# Editing an antibody against a Cryptosporidium Roadblock/LAMTOR2 protein

The target, a Roadblock/LAMTOR2 domain-containing protein: MTIFKESLNSNDLNETLSRIKGKKGVVGIIILKSDNMTPLISTFDKKTSRSYTDCIKEIVKCANVFGVQGSNNVQLIRLHFKSQIVLIAPDKNFTFLAVQDTVI

The starting antibody Fv: VH: DVQLVESGGGLVQPGGSRKLSCAASGFTFSDYSMHWVRQAPEKGLEWVAYISRDGSEKYYADTVKGRFTISRDNPKNTLFLQMTSLRSEDTAMYYCARFTISLGDSLTLSAVWGAGTTVTVSS VL: DIQLTQSPASLAVSLGQRVTISCRASESEDVINEIGKQWYQQKPGQPPKLLIYAVSNLQSGVPARFSGSGSGTDFSLNIHPVEEDDIAMYFCQQSEGYRRTFGGGTKLEIK

This is the structural model for those sequences.
Amino acid sequence: MTIFKESLNSNDLNETLSRIKGKKGVVGIIILKSDNMTPLISTFDKKTSRSYTDCIKEIVKCANVFGVQGSNNVQLIRLHFKSQIVLIAPDKNFTFLAVQDTVI
Amino acid sequence: DVQLVESGGGLVQPGGSRKLSCAASGFTFSDYSMHWVRQAPEKGLEWVAYISRDGSEKYYADTVKGRFTISRDNPKNTLFLQMTSLRSEDTAMYYCARFTISLGDSLTLSAVWGAGTTVTVSS
Amino acid sequence: DIQLTQSPASLAVSLGQRVTISCRASESEDVINEIGKQWYQQKPGQPPKLLIYAVSNLQSGVPARFSGSGSGTDFSLNIHPVEEDDIAMYFCQQSEGYRRTFGGGTKLEIK
């Protein structure tokens, strides 16, 4: 995740997003503002984007309970489903969501 | 200082050719994708072409596709636009530009434009 | 390809008044691309200057009387109070991957 985050902090976010979206198995990506979990950009349609983001604030809030001491916030949440993986990478200013297809 | 300087404009006959140059300084040129944008007299801005930082990807507006070629020489910090089969509607100020969106501690956007070079296609 | 419909094409206002310039992207209502929406100012004989990026973020060095807002495919530039230095052309921009699209422009004049 650190390397991914450094890639997004490179000189061209648009080029980086195009490269990531082009990787085999990547279903889509959402970048959110962490302060209110509102999407800045999404490769999903509006309905799917809303569905994924509606509960993200609560998921991250609950995950942070386990690391509250010393400002120890969750860095990565990985949800494994039968056919896909959902990655949520909260950061101070931005939260990244990615969906990857695991179909064999 | 980050700077872009275009050159190579001038008067050209319809059907003619012209090669524009853009000299970059103040940044690591090979780390950035680059654009050409043009503006006809008394009119709006029109995106013309894109080139990736290593030159491996090139894209063009439909209005110039097949006639214009974008290229770069990274060792010389120079961007080019080769124009052929020029038409009167290609008359414009041509800008090279660097557009960058970064996610660091905050979202930032950098837009660097040159001063432009004028191409006039006239009989 | 995305087209931007910018309005009005021109306007004249008195010093101190509020100006709103609107831009609409032709993309689907389902698309979210806040990052790709910018506003530029262009004075005669000069290249464009970035004012607002990602709909509502004020570029460093731009006066606070400029602001941006928007929802979905619609985004706008607000200037309040209008000052004489604001006489210029204004352009919205949408970026998506490698592509950059500009609105038709708005000429702002002072009465």

The site combines a helical region around target Leu13 with strand residues, including Leu40 through Ser42 and Phe94. The antibody's heavy chain (HC) reaches it mainly through CDR-H3, and its light chain (LC) through CDR-L1. Numbering is sequential along each chain.

None of these antibodies has been made or tested; all structures and binding effects are predictions. Each design is compared with the baseline, the best one so far.

## HC Tyr32 to Trp, Ser33 to Arg, Leu103 to Phe

Following HC Tyr32 to Trp, Ser33 to Arg and Leu103 to Phe, the antibody is predicted to bind far less tightly. Originally, HC Tyr32 rests against target Asn11, and HC Leu103 nestles among target Leu13, Ile31, Phe94 and Phe96. All three replacements are larger, so crowding is plausible, but the variant cannot be placed reliably.

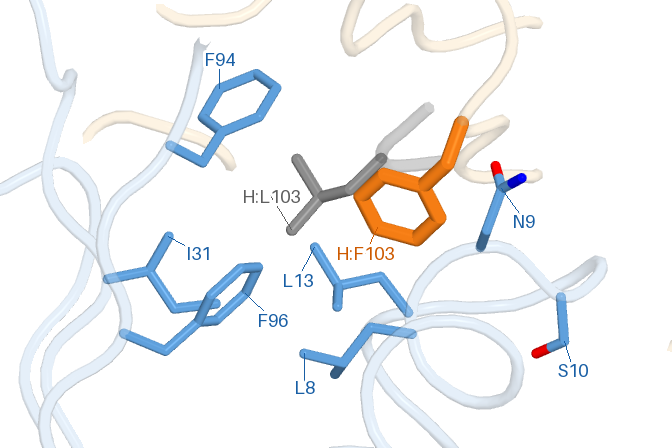
HC Leu103 to Phe overlaid on the earlier pose, with the old side chain gray, the new one orange, and target residues including Leu13, Ile31 and Phe94 blue. Each close-up shows one of several predicted models, with close polar atoms joined by dashes; the description keeps to bonds found in a majority of the models.

## HC Leu103 to Phe, Leu107 to Tyr; LC Ile35 to Phe

Consider HC Leu103 to Phe and Leu107 to Tyr, with LC Ile35 to Phe. Predicted affinity falls far below the baseline's. The original aliphatic side chains cover hydrophobic target residues, including Leu13, Leu40 and Phe94. Rigid rings may fit poorly here, though no dependable structure emerges to check.

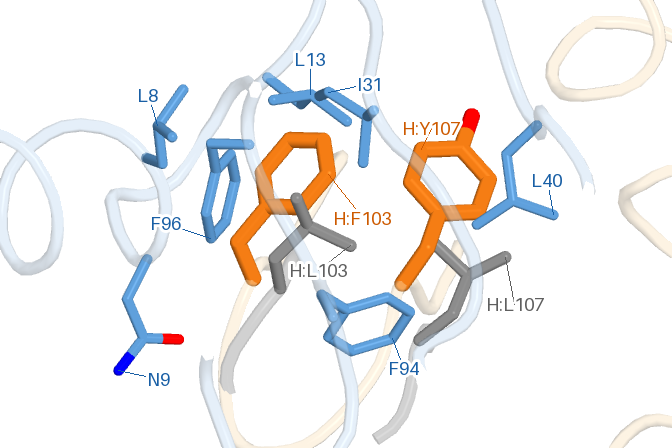
HC Leu103 to Phe and Leu107 to Tyr overlaid on the earlier pose, near target Leu13, Leu40 and Phe94.

## LC Asp30 to Trp

All told, the LC Asp30 to Trp variant is predicted to bind more strongly, and becomes the baseline. The aspartate lies against target Asp45 and Lys46. Tryptophan instead reaches target Leu17, Lys21, Ile29, Ile41 and Thr43, probably burying much more nonpolar surface.

Salt bridges also form from HC Arg53 to target Glu15 and from LC Glu29 to target Lys21. The LC backbone gains a hydrogen bond to target Ser42 while giving up bonds to Lys46 and, from LC Ile35, to target Leu40.

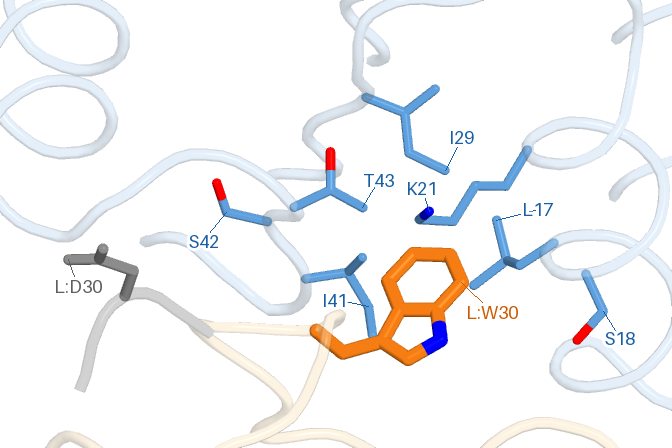
LC Asp30 to Trp near target Leu17, Lys21 and Ile41, with the old binder overlaid on the new pose.

## HC Thr100 to Pro; LC Trp30 to Tyr, Ser95 to Thr

The effect of HC Thr100 to Pro, with LC Trp30 to Tyr and Ser95 to Thr, is that predicted binding gets much weaker. In the baseline, HC Thr100 touches target Asn11 and LC Ser95 hydrogen-bonds to target Asn14. Proline could distort CDR-H3, and tyrosine covers less surface than tryptophan, but the new arrangement is uncertain.

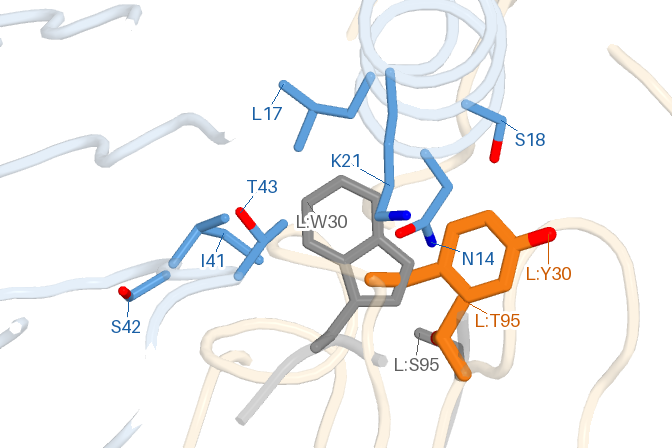
LC Trp30 to Tyr and Ser95 to Thr overlaid on the earlier pose, near target Asn14, Leu17 and Ile41.

## HC Ser33 to Ala, Tyr50 to Phe, Gly104 to Leu

The binder is changed by HC Ser33 to Ala, Tyr50 to Phe and Gly104 to Leu. What follows is weaker predicted binding. The first two edits remove hydroxyls that hydrogen-bond to target Glu15, while the leucine settles against target Asn9. The salt bridge to target Lys21 also disappears. The added packing may not repay these polar losses.

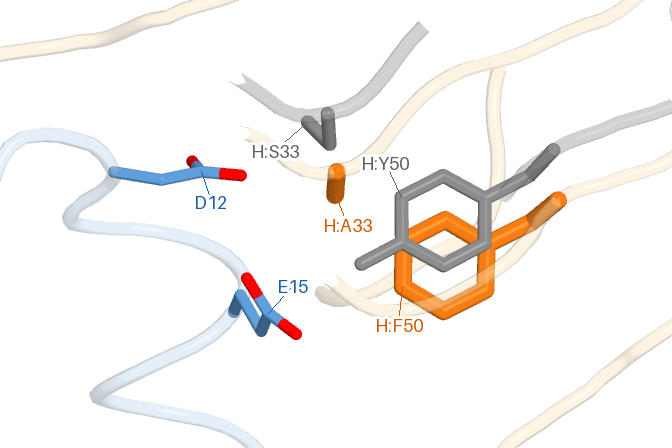
HC Ser33 to Ala and Tyr50 to Phe beside target Asp12 and Glu15.

## HC Asp105 to Glu

Following HC Asp105 to Glu, the antibody is expected to bind about as tightly as the baseline, which stays. Both residues hydrogen-bond to target Asn93 through the backbone, which may be why a longer side chain matters little.

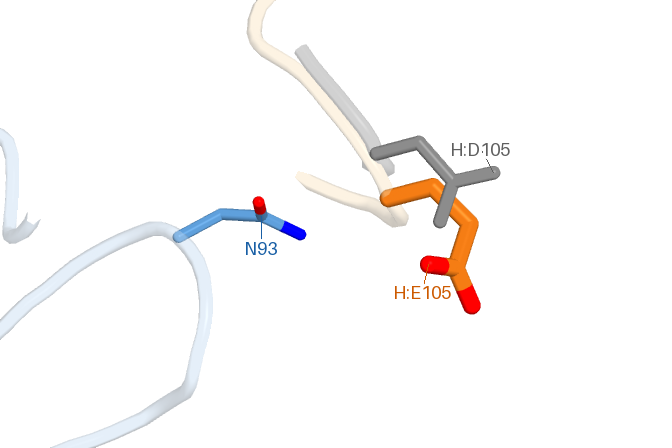
HC Asp105 to Glu beside target Asn93.

## LC Trp30 to Ser, Ile35 to Gly

Consider LC Trp30 to Ser and Ile35 to Gly. Computed affinity is sharply lowered, and no convincing complex forms. The edits strip away side chains covering target Leu13, Leu17, Leu40 and Ile41, probably leaving that hydrophobic surface exposed.

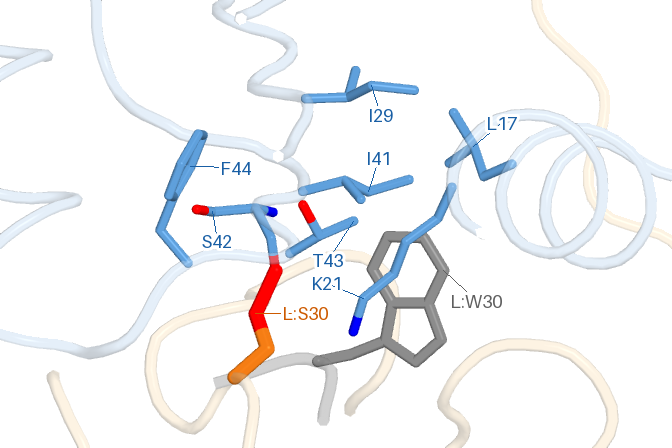
LC Trp30 to Ser near target Leu17, Lys21 and Ile41.

## HC Asp105 to Glu; LC Ile32 to Tyr

Overall, the variant with HC Asp105 to Glu and LC Ile32 to Tyr is predicted to bind much like the baseline, and is not kept. Tyrosine still touches target Pro39 and Ser42, but trades Ile41 for Ser49 and loses its backbone bond to Ser42. A new backbone bond from LC Asn33 to target Leu40 may compensate.

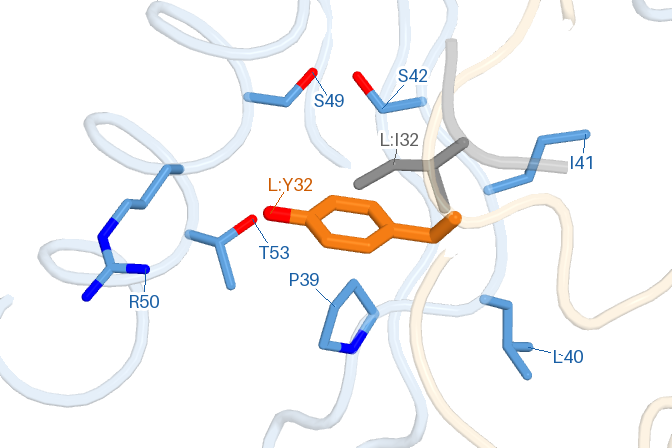
LC Ile32 to Tyr near target Pro39, Ser42 and Ser49.

## LC Ile32 to Ser, Glu34 to Met, Ser95 to Tyr

With LC Ile32 to Ser, Glu34 to Met and Ser95 to Tyr, the expected effect is that binding gets far weaker. The first two positions normally pair with the target backbone at Ser42 and Leu40, and the third bonds to target Asn14. Lost isoleucine packing or a crowded tyrosine could be responsible; without a trustworthy structure, the cause stays open.

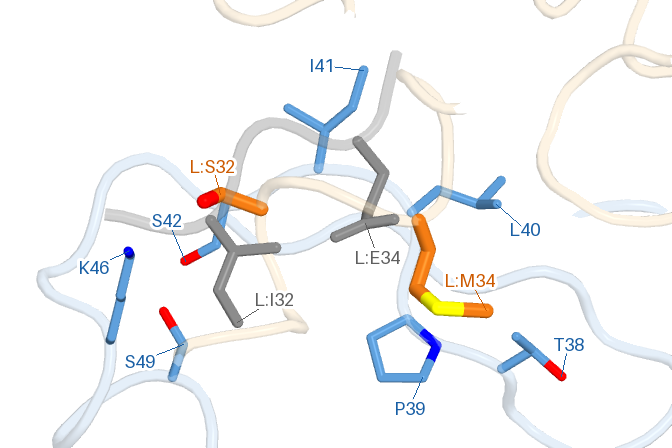
LC Ile32 to Ser and Glu34 to Met along target Pro39 through Ser42.

## HC Asp105 to Leu, Leu107 to Trp

The edits are HC Asp105 to Leu and Leu107 to Trp, and modelled binding is impaired. The backbone bond to target Asn93 survives, and tryptophan extends beyond target Phe94 to Lys33 and Leu40. However, HC Arg53 loses its salt bridge to target Glu15. Broader contact is no guarantee of improvement, and these changes do not clearly explain the decline.

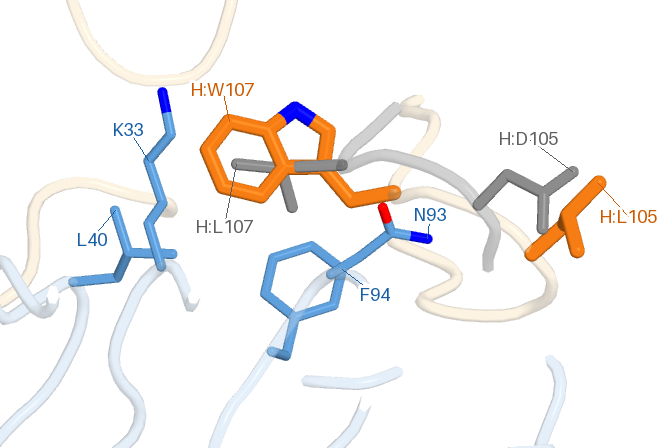
HC Leu107 to Trp and Asp105 to Leu near target Lys33, Leu40, Asn93 and Phe94.

## HC Tyr32 to Leu, Leu103 to Met

Following HC Tyr32 to Leu and Leu103 to Met, the antibody is predicted to bind more tightly, and both edits join the baseline. HC Leu32 still touches target Asn11. HC Met103 keeps target Leu13 and Phe94 and recovers Ile31, which the outgoing baseline's leucine no longer reaches. Flexible methionine may suit this patch, although neither edit is isolated. The gain comes despite losing the salt bridge to target Glu15.

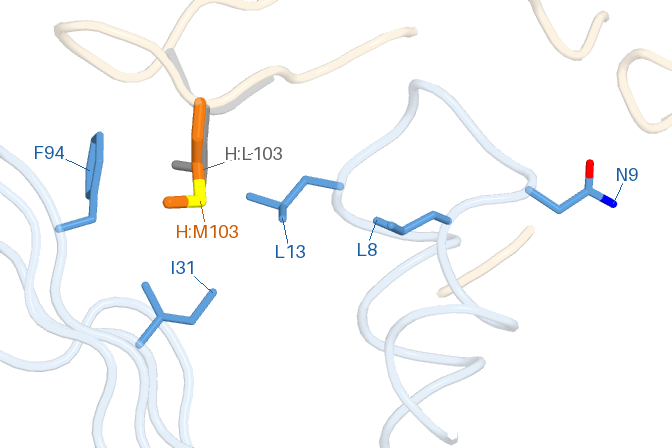
HC Leu103 to Met among target Leu13, Ile31 and Phe94.

## HC Ser33 to Arg; LC Ile32 to Leu, Asn33 to Arg

Consider HC Ser33 to Arg, with LC Ile32 to Leu and Asn33 to Arg. Relative to the baseline, predicted affinity is greatly lowered. The serine had bonded to target Glu15, and both LC residues had touched target Ile41. Long arginines may be hard to accommodate, even near an acid, but the model settles on no clear placement.

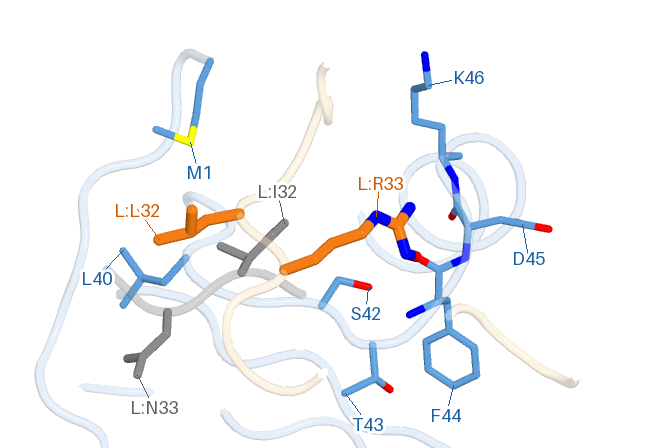
LC Ile32 to Leu and Asn33 to Arg near target Leu40, Ser42 and Asp45.

## HC Ser33 to Asp, Ser102 to Tyr; LC Gly97 to Tyr

All told, the variant with HC Ser33 to Asp, HC Ser102 to Tyr and LC Gly97 to Tyr is computed to bind more strongly, and becomes the baseline. Two nearly idle positions now engage. HC Tyr102 lies against target Ser10 and Asn11, while LC Tyr97 covers target Leu17, Ser18 and Lys21 and makes a backbone hydrogen bond to Asn14.

HC Arg53 bonds to target Asn11 and regains Glu15, which HC Tyr50 releases. HC Asp33 sits near like charges on target Asp12 and Glu15, so it may be a cost that the tyrosines outweigh.

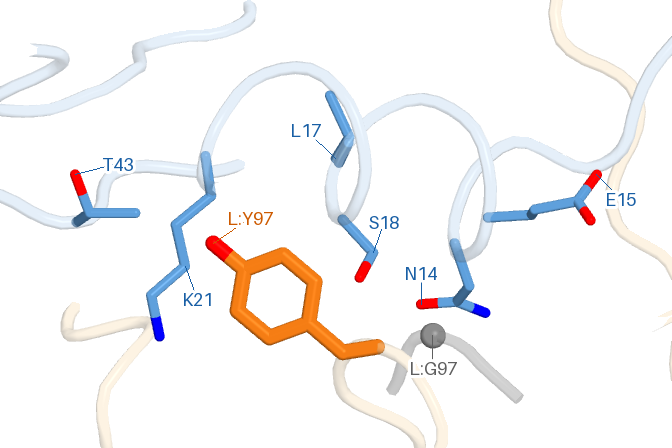
LC Gly97 to Tyr near target Asn14, Leu17, Ser18 and Lys21.

## HC Arg53 to Thr, Asp105 to Tyr

The effect of HC Arg53 to Thr and Asp105 to Tyr is that computed binding gets much weaker, with no reliable geometry. Short, neutral threonine probably cannot replace arginine's bonds to target Asn11 and Glu15. Swapping an acid for a bulky ring beside target Asn93 may also hurt.

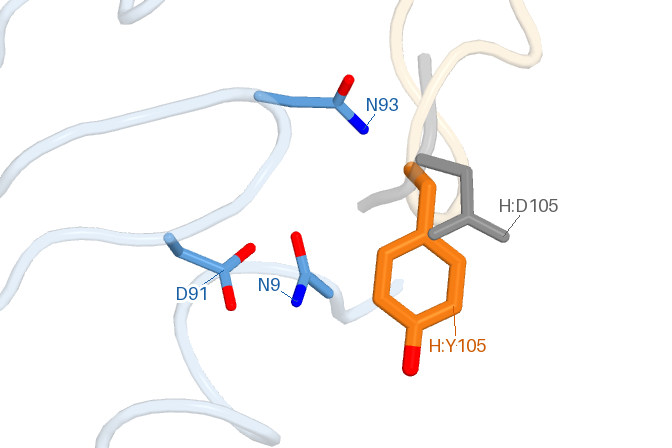
HC Asp105 to Tyr near target Asn9, Asp91 and Asn93.

## HC Tyr102 to Ala; LC Glu29 to Ala, Arg100 to Gly

The binder is changed by HC Tyr102 to Ala, with LC Glu29 to Ala and Arg100 to Gly. Predicted binding suffers badly. The tyrosine's packing against target Ser10 and Asn11 largely vanishes, and the glutamate's salt bridge to target Lys21 is gone. LC Arg100 only grazes the target beforehand, though it might support nearby loops. Hydrogen bonds to target Asn11, Asp12 and Asn14 also break, suggesting wider loosening.

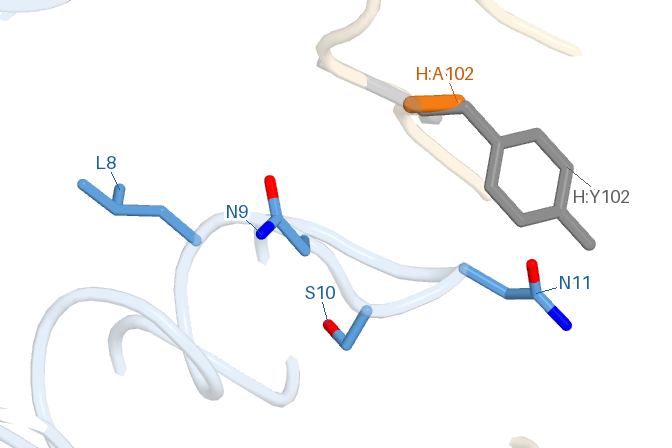
HC Tyr102 to Ala near target Ser10 and Asn11.

## LC Glu34 to Val

Following LC Glu34 to Val, the antibody is expected to bind far less tightly. Local contacts do not explain this, since valine keeps both the packing and the backbone bond with target Leu40. Elsewhere, HC Tyr102 leaves target Ser10 and LC Tyr97 loses its bond to target Asn14, so the effect may be indirect.

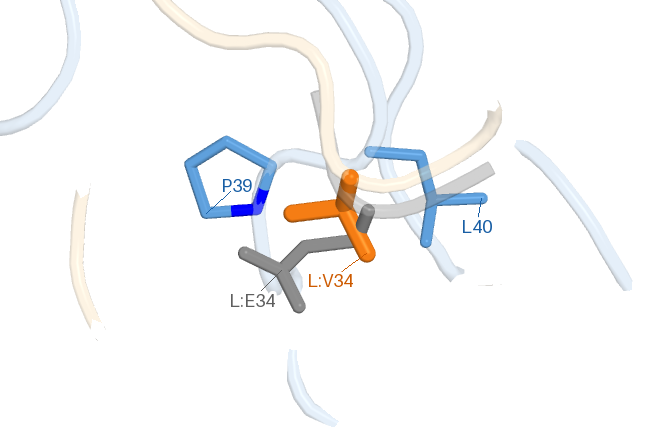
LC Glu34 to Val beside target Pro39 and Leu40.

## LC Glu96 to Asp, Tyr97 to Phe, Arg100 to Asp

Consider LC Glu96 to Asp, Tyr97 to Phe and Arg100 to Asp. Modelled affinity drops steeply. Phenylalanine keeps target Leu17 and the backbone bond to Asn14, but shifts from Ser18 and Lys21 toward Leu13 and Ile41. Neither aspartate holds a target contact. The charge reversal might unsettle the loop, but the contacts give no clear cause.

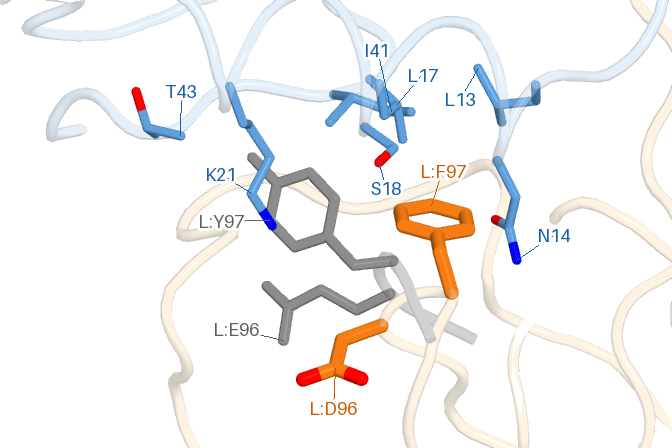
LC Tyr97 to Phe and Glu96 to Asp near target Leu13, Asn14 and Leu17.

## What this target wants

The best design carries HC Tyr32 to Leu, Ser33 to Asp, Ser102 to Tyr and Leu103 to Met, plus LC Asp30 to Trp and Gly97 to Tyr. It is predicted to bind far better than the start, with a confidently modelled interface.

Its sequence: VH: DVQLVESGGGLVQPGGSRKLSCAASGFTFSDLDMHWVRQAPEKGLEWVAYISRDGSEKYYADTVKGRFTISRDNPKNTLFLQMTSLRSEDTAMYYCARFTIYMGDSLTLSAVWGAGTTVTVSS VL: DIQLTQSPASLAVSLGQRVTISCRASESEWVINEIGKQWYQQKPGQPPKLLIYAVSNLQSGVPARFSGSGSGTDFSLNIHPVEEDDIAMYFCQQSEYYRRTFGGGTKLEIK

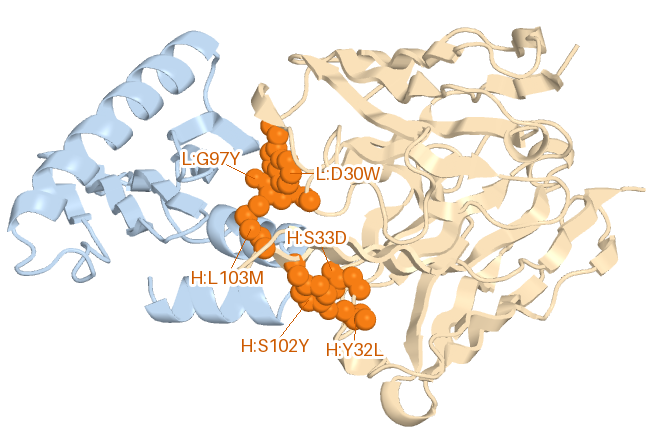
The final complex, with the target pale blue, the binder pale orange and the changed side chains as orange spheres.

The predictions favor backbone pairing surrounded by well-fitted hydrophobic side chains. HC Ile101 pairs with target Leu13, while LC Val31, Ile32 and Glu34 follow the target strand at Leu40 and Ser42. Tryptophan at LC 30, against target Leu17 and Ile41, is the one gain traced to a single edit. Grouped edits support flexible methionine at HC 103 and tyrosines at HC 102 and LC 97.

The predictions also favor keeping LC Glu34 and, less directly, LC Ile35, an acid at HC 105, HC Arg53 opposite target Glu15, and LC Glu29 opposite target Lys21. They disfavor valine at LC 34, along with combinations that shrink LC Trp30, put arginine at HC 33, or place aromatic rings at HC 103 or 107.